# Substitutions in an antibody Fv facing a Sphingomonadaceae NUDIX hydrolase

The starting design was an antibody Fv modelled against a NUDIX hydrolase from Sphingomonadaceae.

Target: MQQVGALPYRIGPDGDVEVLLITSRGSGRWIIPKGNPIKGLKAHQVAAREAFEEAGISGNPSIRSLGRFYSVKQRAGQPEAETEITVYPLLVTEQFQDWPERPQRKRRWLSPIAASHLVEDAGLKRILQIFHLTVET

Starting design: VH: EVQLVQSGAEVKKPGASVKVSCKASGFTDDLDLVHWVRQRPGQGLEWIGWIHSVLDVTMFDPKFQGKARITVDASISTAYLELSRLRSDDTAVYYCSRRRLKYWGQGTLVTVSS VL: AVVMTQTPLSLPVTLGQPASISCKSSQSLQVFGLLSLLNWFQQRPGQSPKRLIYLASILSSGVPDRFSGSGSGTDFTLKISRVEAEDLGVYYCWQYNLDSNTFGQGTKLEIK

Co-folded model of the target and the binder:
């Protein structure tokens, strides 16, 4: 199973960078906005759409991905399901107070390193660390 | 309020080692990422390397590989640069820096002469 | 390895006049198609370097607005709209994309 994710980021004072995480609807885990491919849309366009729908932000997605990670879902009485998420950085230009999934999601701005400690997926931790090293070293 | 304070000047003979310290104060975050930069007399700035002590990663300019060592003692908010097998052309001012080189130490003159 | 080339290496100026310094990179410094990982620094005689500009064009806090940065990718410019006596010194560009970091050679801003 393949999905597309957005890594929303903003540039703060003096070049400090923050990323936006949201809670998953089921377990409340901290994740990035993500969703299934959409016929007729390029992957970075899907990432931007999911960022709006799930996190209430819009901006400029990168055409090139930052990388991919695998997420494993455990369902009662079923084999483990593996989802590959391709991650597109998105420079946030607007943040909305109301958005489609607001009742179901919390969102939080964090440094990339703090975000890496908060997310559970090892691959997403690594992507956040690479992002940090890319823009803040 | 925010400061990087370095150890005092050093005079060394060729072949010796030196360890320069850089103490951070006034920062709200852990001392995780520190750069070292040198400036030889009358010359420009040369990047030596950085350490990210939280991620346990170091990076060096190739000409300092195996010559420079960078460490952090987080308990006292202090970074160190150690240079080995000193030569006369290692005579320079050595700077520590943080936050994409926004904050700089005052520099430490290391003089290598026989 | 990324090579950073500054021009000119020496820039004589008249106080009150504009100044412009070029920095060229052998490789693109752009990440994510949006950010150029290039900073500008000033070093006054006898002092530590001071950051002026980050991400090619954003003014660091406490830096006078007569300084500006522009460019993206490989070609970058630092401008001083009106040179003051306190602006004399050496200016460096610095890249931090890719495997290592690289300073330009420096541009000495001095009075004619």
């Amino acid at each position: 199973m393949q999905q597309v994710g957005a890594l929303p980021y903003r540039i703060g004072p003096d070049g400090d960078v923050e990323v936006l995480l949201i809670t998953s609807r089921g377990s409340g885990r901290w994740i990035i906005p993500k969703g299934n491919p959409i016929k007729g849309l390029k992957a970075h366009q899907v990432a931007a759409r999911e960022a709006f729908e799930e996190a209430g932000i819009s901006g400029n997605p990168s055409i090139r991905s930052l990388g991919r990670f695998y997420s494993v879902k455990q369902r009662a009485g079923q084999p483990e399901a593996e989802t590959e998420i391709t991650v597109y950085p998105l420079l946030v230009t607007e943040q909305f107070q109301d958005w489609p999934e607001r009742p179901q999601r919390k969102r939080r701005w964090l440094s990339p390193i703090a975000a890496s400690h908060l997310v559970e997926d090892a691959g997403l931790k690594r992507i956040l660390q690479i992002f940090h090293l890319t823009v803040e070293t | 309020e925010v400061q990087l304070v370095q150890s005092g000047a050093e005079v060394k003979k060729p072949g010796a080692s030196v360890k320069v310290s850089c103490k951070a104060s006034g920062f709200t975050d852990d001392l995780d990422l520190v750069h070292w930069v040198r400036q030889r007399p009358g010359q420009g700035l040369e990047w030596i390397g950085w350490i990210h002590s939280v991620l346990d990663v170091t990076m060096f300019d190739p000409k300092f590989q195996g010559k420079a060592r960078i460490t952090v003692d987080a308990s006292i908010s202090t970074a160190y640069l150690e240079l080995s097998r000193l030569r006369s052309d290692d005579t320079a001012v050595y700077y520590c820096s943080r936050r994409r080189l926004k904050y700089w130490g005052q520099g430490t003159l290391v003089t290598v002469s026989s | 390895a990324v090579v950073m080339t500054q021009t000119p290496l020496s820039l004589p100026v008249t106080l009150g006049q504009p100044a412009s310094i070029s920095c060229k990179s052998s490789q693109s410094l752009q990440v994510f198609g949006l950010l150029s990982l290039l900073n500008w620094f000033q070093q006054r005689p006898g002092q530590s370097p001071k950051r002026l500009i980050y991400l090619a064009s954003i003014l660091s806090s406490g830096v006078p607005d007569r300084f500006s940065g522009s460019g993206s990718g490989t070609d970058f410019t630092l401008k001083i709209s009106r040179v003051e006596a306190e602006d004399l010194g050496v200016y460096y560009c610095w890249q931090y994309n890719l495997d290592s970091n690289t300073f330009g050679q420096g541009t000495k801003l001095e009075i004619k």

H: and L: mark the heavy and light chains, each numbered sequentially; unprefixed residues belong to the target. All structures and outcomes here were predicted, not measured, and real binding may differ.

The Fv spanned two patches. At the acidic Asp14–Gly15–Asp16 turn, H:Arg99, H:Arg100, H:Lys102 and L:Arg51 formed salt bridges. Along the C-terminal helix and tail, H:His52 hydrogen-bonded to His132, H:Leu55 met Ile113, Gln129 and Leu133, and H:Trp50 touched Thr137. L:Phe32 nestled among Tyr9, Leu66, Pro89, Phe131, Thr134 and Val135.

Each variant was compared with the working design, the best one up to that point.

## Variant 1: H:K102L + L:L34G + L:S60T + L:Y96F

H:Lys102 paired with Asp14, which L:Ser60 grazed. L:Leu34 lay against Asn60 and Leu91, and L:Tyr96 against Thr137.

Predicted affinity decreased sharply. The model could not place the variant reliably, so contacts offered no explanation. Removing a charge, a leucine side chain and a hydroxyl together may have cost too much.

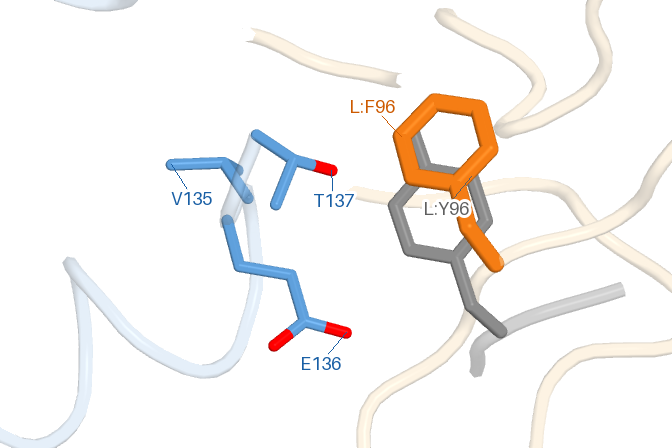
L:Y96F beside Val135, Glu136 and Thr137, with the old side chain gray, the new one orange and target residues blue. Dashes in these pictures mark polar contacts in a single prediction; the text counts only contacts that most of the models share.

## Variant 2: L:V31I + L:I58N

L:Val31 touched Thr134, while L:Ile58 had no lasting target contact.

This variant outperformed the start in silico and became the working design. L:Ile31 reached Val135 as well as Thr134, and L:Asn58 stayed clear, although L:Tyr54 lost its hydrogen bond to the Gly15 backbone. Isoleucine's extra carbon plausibly improved nonpolar packing, but neither substitution was tested alone.

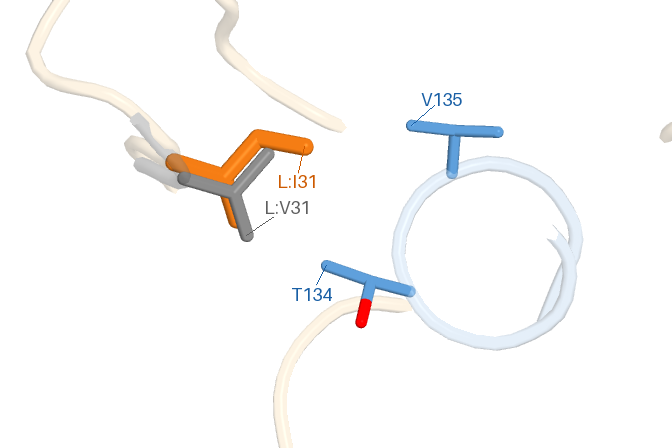
L:V31I beside Thr134 and Val135.

## Variant 3: H:L31D + H:D32H + H:T58E + H:K102L

Of these four heavy-chain positions, only H:Lys102 engaged the target, through its salt bridge to Asp14.

The modelled interface improved, and all four substitutions were carried forward. H:His32 gained contact with Ile113, H:Leu102 still touched Asp14, and H:Asp31 and H:Glu58 made no persistent contacts. The salt bridge was evidently dispensable here, perhaps because L:Arg51 also paired with Asp14. H:K102L had appeared in variant 1 too, a reminder that a group's outcome cannot be assigned to each member.

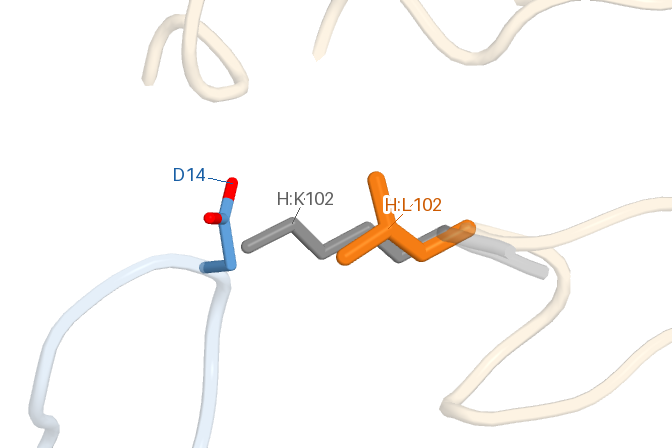
H:K102L beside Asp14.

## Variant 4: H:L33R + L:L35V + L:Y54V + L:Y96D

H:Leu33 and L:Tyr96 now both rested against Glu136 and Thr137. L:Leu35 touched Tyr9, and L:Tyr54 covered Asp14 and Gly15, hydrogen-bonding to the Asp14 backbone.

The result was a large predicted loss. H:Arg33 formed a salt bridge with Glu136 and L:Val35 added Ile11, but L:Val54 lacked the hydrogen bond, L:Asp96 disengaged and H:Trp50 lost Thr137. The new ion pair apparently could not offset losing two tyrosines.

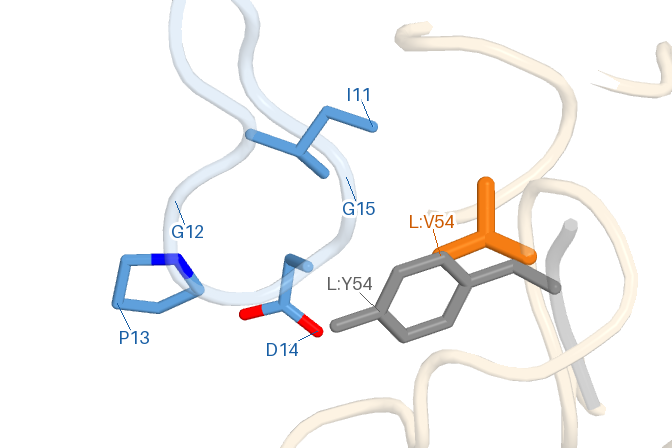
L:Y54V beside the stretch from Ile11 to Gly15.

## Variant 5: H:H52L + H:L55F + L:I31T + L:S60A

H:His52 bonded to His132, and H:Leu55 contacted Ile113, Gln129 and Leu133. L:Ile31 met Thr134 and Val135, while L:Ser60 brushed Asp14.

By the model, this variant was far less likely to bind, and no dependable arrangement emerged. Leucine cannot make histidine's side-chain hydrogen bond, and phenylalanine may have crowded the helix, though both explanations are conjecture.

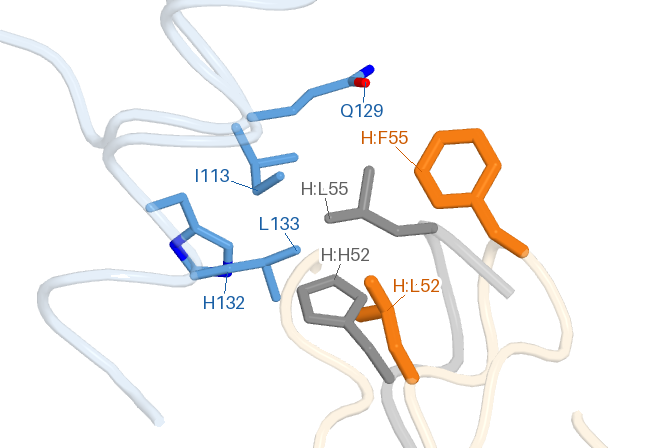
H:L55F + H:H52L, overlaid on the working design's pose, near Ile113, Gln129, His132 and Leu133.

## Variant 6: L:L37T + L:S61E

L:Leu37 only skimmed Thr134. L:Ser61 hydrogen-bonded to Asp14 through both backbone and side chain.

Predicted affinity was essentially unchanged, and the working design stayed. L:Thr37 lost contact, while L:Glu61 kept the backbone bond but brought a negative charge near Asp14. A new contact between L:Leu98 and Thr134 may have compensated.

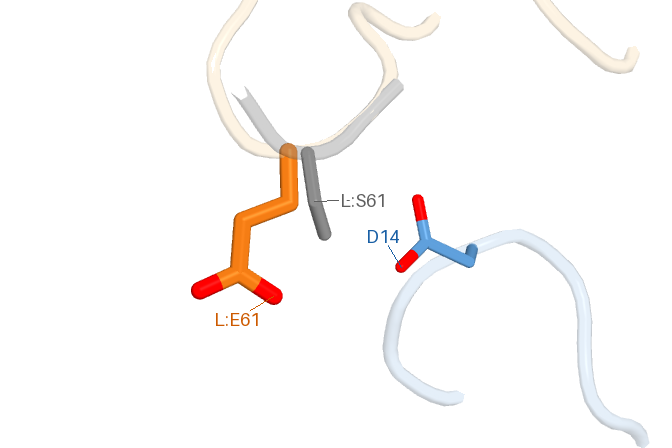
L:S61E beside Asp14.

## Variant 7: H:H52Q + L:F32Q

H:His52 held His132, and L:Phe32 occupied the largely hydrophobic pocket around Tyr9, Leu66, Pro89 and Phe131.

The variant underperformed badly in silico, with its placement left uncertain. A polar, flexible glutamine probably suited that pocket poorly, although the histidine replacement could also have contributed.

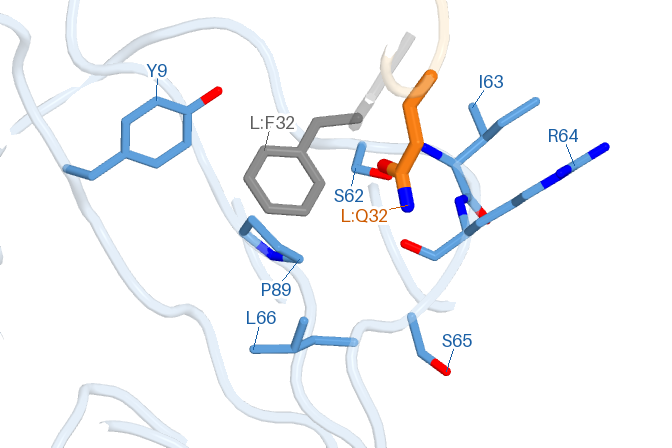
L:F32Q, overlaid on the working design's pose, near Tyr9, Ser62, Leu66 and Pro89.

## Variant 8: H:L33F + L:I31V + L:L34F + L:L55Y

H:Leu33 touched Glu136 and Thr137, L:Ile31 touched Thr134 and Val135, L:Leu34 met Leu91, and L:Leu55 met Ile11.

The modelled interface deteriorated. Each new ring reached further: H:Phe33 to His132 and Leu133, L:Phe34 to Asn60 and Pro61, and L:Tyr55 to the Gly15 and Val135 backbones. However, L:Val31 lost Val135, H:Arg100 lost its Glu136 salt bridge, and H:His52 no longer nestled against His132. The added bulk seemed to displace useful interactions.

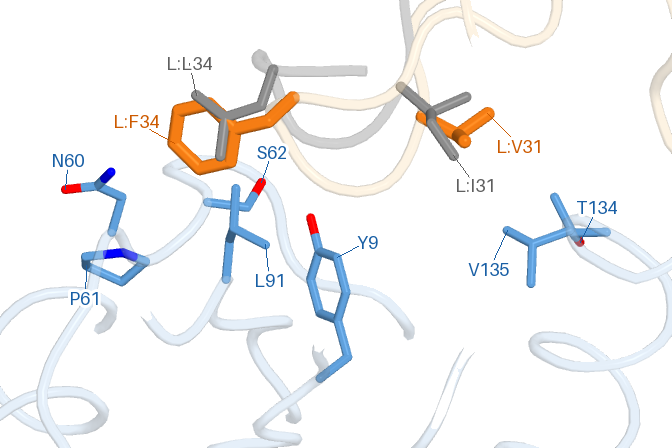
L:L34F + L:I31V near Asn60, Pro61, Leu91, Thr134 and Val135.

## Variant 9: H:D30H + H:H52G + L:F32H + L:Y96H

H:Asp30 grazed Ser111, H:His52 bonded to His132, L:Phe32 filled its pocket, and L:Tyr96 lay against Glu136 and Thr137.

Predicted affinity fell steeply. H:His30 and H:Gly52 made no stable contacts. L:His32 kept Leu66 and Pro89 but lost Tyr9, Phe131, Thr134 and Val135, suggesting that a smaller polar ring filled the pocket poorly. L:His96 bonded to the Thr137 backbone but left Glu136.

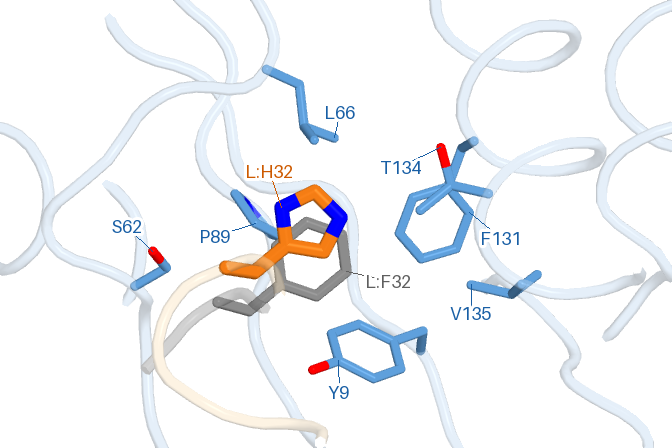
L:F32H among Tyr9, Leu66, Pro89, Phe131, Thr134 and Val135.

## Variant 10: L:Y54R + L:S60K + L:S100F + L:N101I

L:Tyr54 covered Asp14 and Gly15, and L:Ser60 lay just within reach of Asp14. L:Ser100 and L:Asn101 were not engaged.

A large predicted loss followed, without a trustworthy binding geometry. Positive charges might seem suited to an acidic turn, but this patch already had several arginine partners, and the tyrosine ring may have mattered more.

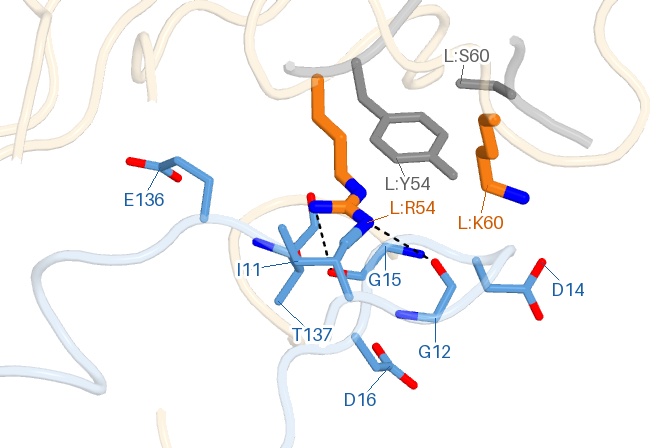
L:Y54R + L:S60K near Asp14, Gly15 and Asp16.

## Variant 11: H:H52L + H:R99Y

These substitutions replaced two polar partners: H:His52, bonded to His132, and H:Arg99, paired with Asp16.

The model rated the variant much less likely to bind. H:Leu52 only brushed His132 and Leu133, and H:Tyr99 scarcely reached Asp16. H:Asp31 gained contacts with Ser111, Ile113 and His132, but these apparently could not replace the lost hydrogen bond and salt bridge.

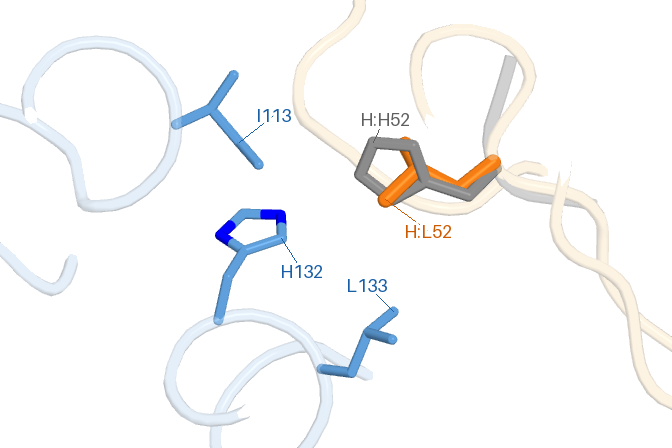
H:H52L beside Ile113, His132 and Leu133.

## Variant 12: L:L34I + L:L55P

L:Leu34 rested on Leu91, and L:Leu55 on Ile11.

Predicted affinity decreased. L:Ile34 kept Leu91, but L:Pro55 hardly reached Ile11, and L:Leu35 shifted from Tyr9 to Ile11. Proline's short, rigid ring was the likelier cause, though it was not isolated.

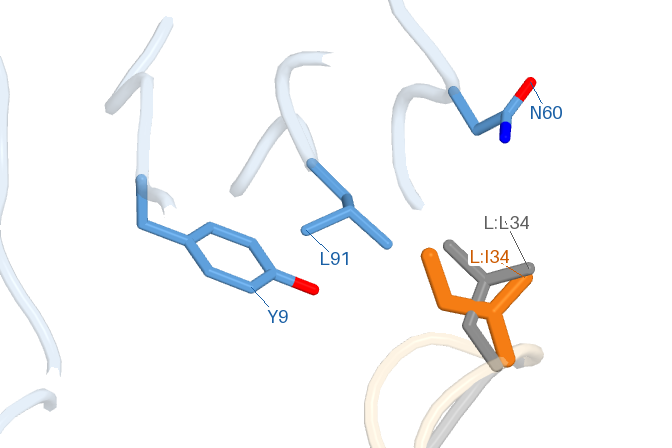
L:L34I near Tyr9, Asn60 and Leu91.

## Variant 13: H:L33N + H:L55A + L:L35I + L:S61P

H:Leu33 contacted Glu136 and Thr137, H:Leu55 the patch around Ile113 and Leu133, and L:Leu35 Tyr9. L:Ser61 bonded to Asp14.

The variant fell far behind in silico, and the model settled on no clear complex. Asparagine and alanine offer less nonpolar surface than leucine, and proline lacks both a hydroxyl and a backbone NH, so several losses may have combined.

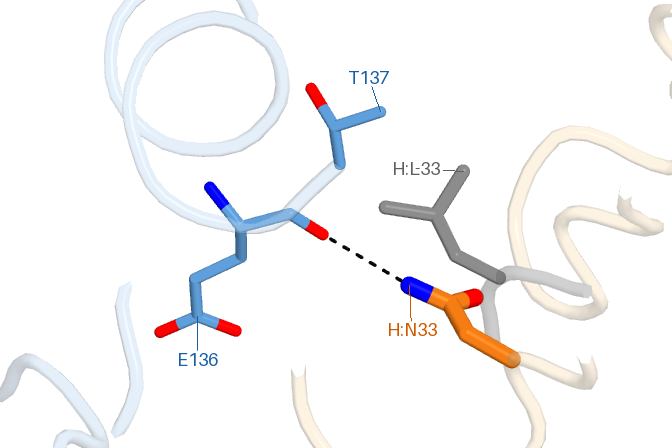
H:L33N beside Glu136 and Thr137.

## Variant 14: H:H52R + H:V57A + L:S60R + L:Y96P

H:His52 engaged His132, H:Val57 touched Leu133, L:Ser60 skimmed Asp14, and L:Tyr96 met Glu136 and Thr137.

The modelled interface deteriorated severely. H:Arg52 bonded to His132 and the Glu136 backbone, yet H:Ala57 lost Leu133 and H:Leu55 lost Ile113 and Gln129. L:Pro96 kept only Thr137, and L:Arg60 formed no salt bridge. Keeping a hydrogen bond to His132 seemed insufficient once the surrounding packing loosened.

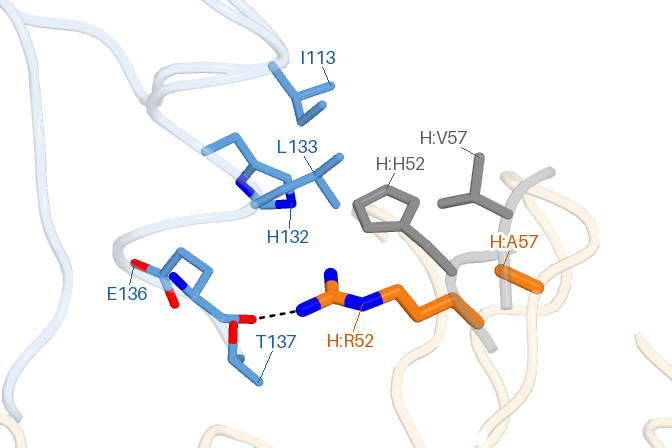
H:H52R + H:V57A near Ile113, His132, Leu133, Glu136 and Thr137.

## Variant 15: H:H32E + H:V34I + L:L34V + L:L98I

H:His32 touched Ile113, H:Val34 was not engaged, L:Leu34 met Leu91, and L:Leu98 shared a backbone hydrogen bond with Thr137.

There was no clear predicted gain or loss, so the working design remained. L:Val34 kept Leu91, while the other three new residues made no lasting contacts. The Ile113 contact and the backbone bond therefore appeared to contribute little.

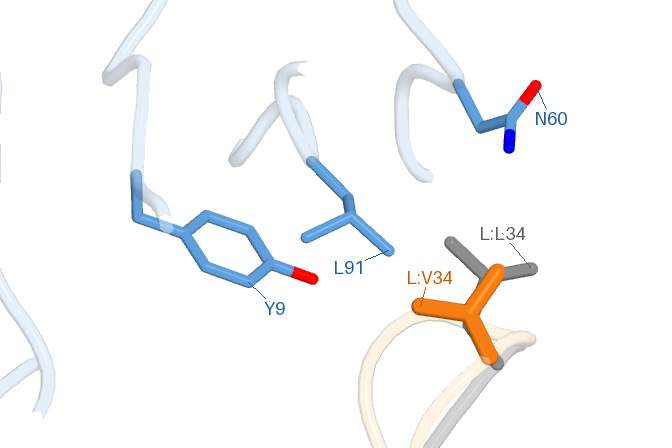
L:L34V near Tyr9, Asn60 and Leu91.

## The final design

Variant 3 was the best overall, carrying H:L31D + H:D32H + H:T58E + H:K102L + L:V31I + L:I58N. It far outperformed the start in silico, with a confidently predicted interface.

Final design: VH: EVQLVQSGAEVKKPGASVKVSCKASGFTDDDHLVHWVRQRPGQGLEWIGWIHSVLDVEMFDPKFQGKARITVDASISTAYLELSRLRSDDTAVYYCSRRRLLYWGQGTLVTVSS VL: AVVMTQTPLSLPVTLGQPASISCKSSQSLQIFGLLSLLNWFQQRPGQSPKRLIYLASNLSSGVPDRFSGSGSGTDFTLKISRVEAEDLGVYYCWQYNLDSNTFGQGTKLEIK

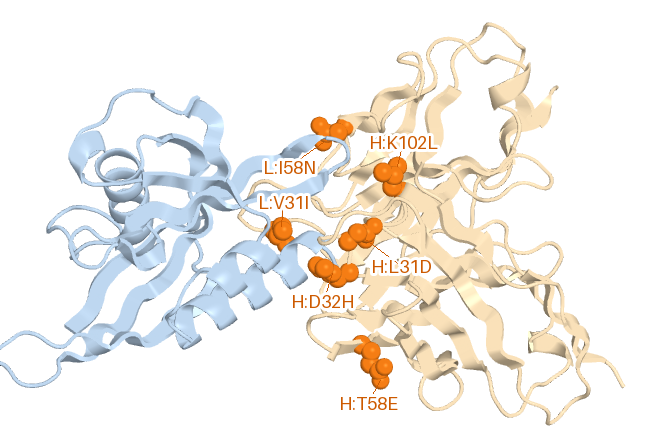
The whole final complex, with the target pale blue, the binder pale orange and side chains that differ from the start as orange spheres.

## What this target favored

The predictions favored a nonpolar aromatic ring, L:Phe32, in the pocket around Tyr9 and Phe131, with L:Ile31 beside it reaching Val135. Along the helix they favored H:His52 against His132, flanked by aliphatic H:Leu55 and H:Val57. The tail was held by H:Leu33, H:Trp50 and L:Tyr96. At the acidic turn, the best design kept H:Arg99, H:Arg100, L:Arg51 and L:Tyr54, while leucine sufficed at H:102. Leucine also suited L:55 against Ile11, and L:34 tolerated valine against Leu91.

Every variant replacing H:His52, H:Leu55, L:Phe32, L:Tyr54 or L:Tyr96 showed a large predicted loss. None was changed alone, however, and the same pattern held for marginal L:Ser60, so these assignments remain inferences. Overall, the predictions argued against polar residues in the hydrophobic pocket, extra positive charge at the expense of packing, and bulky rings that displaced established contacts.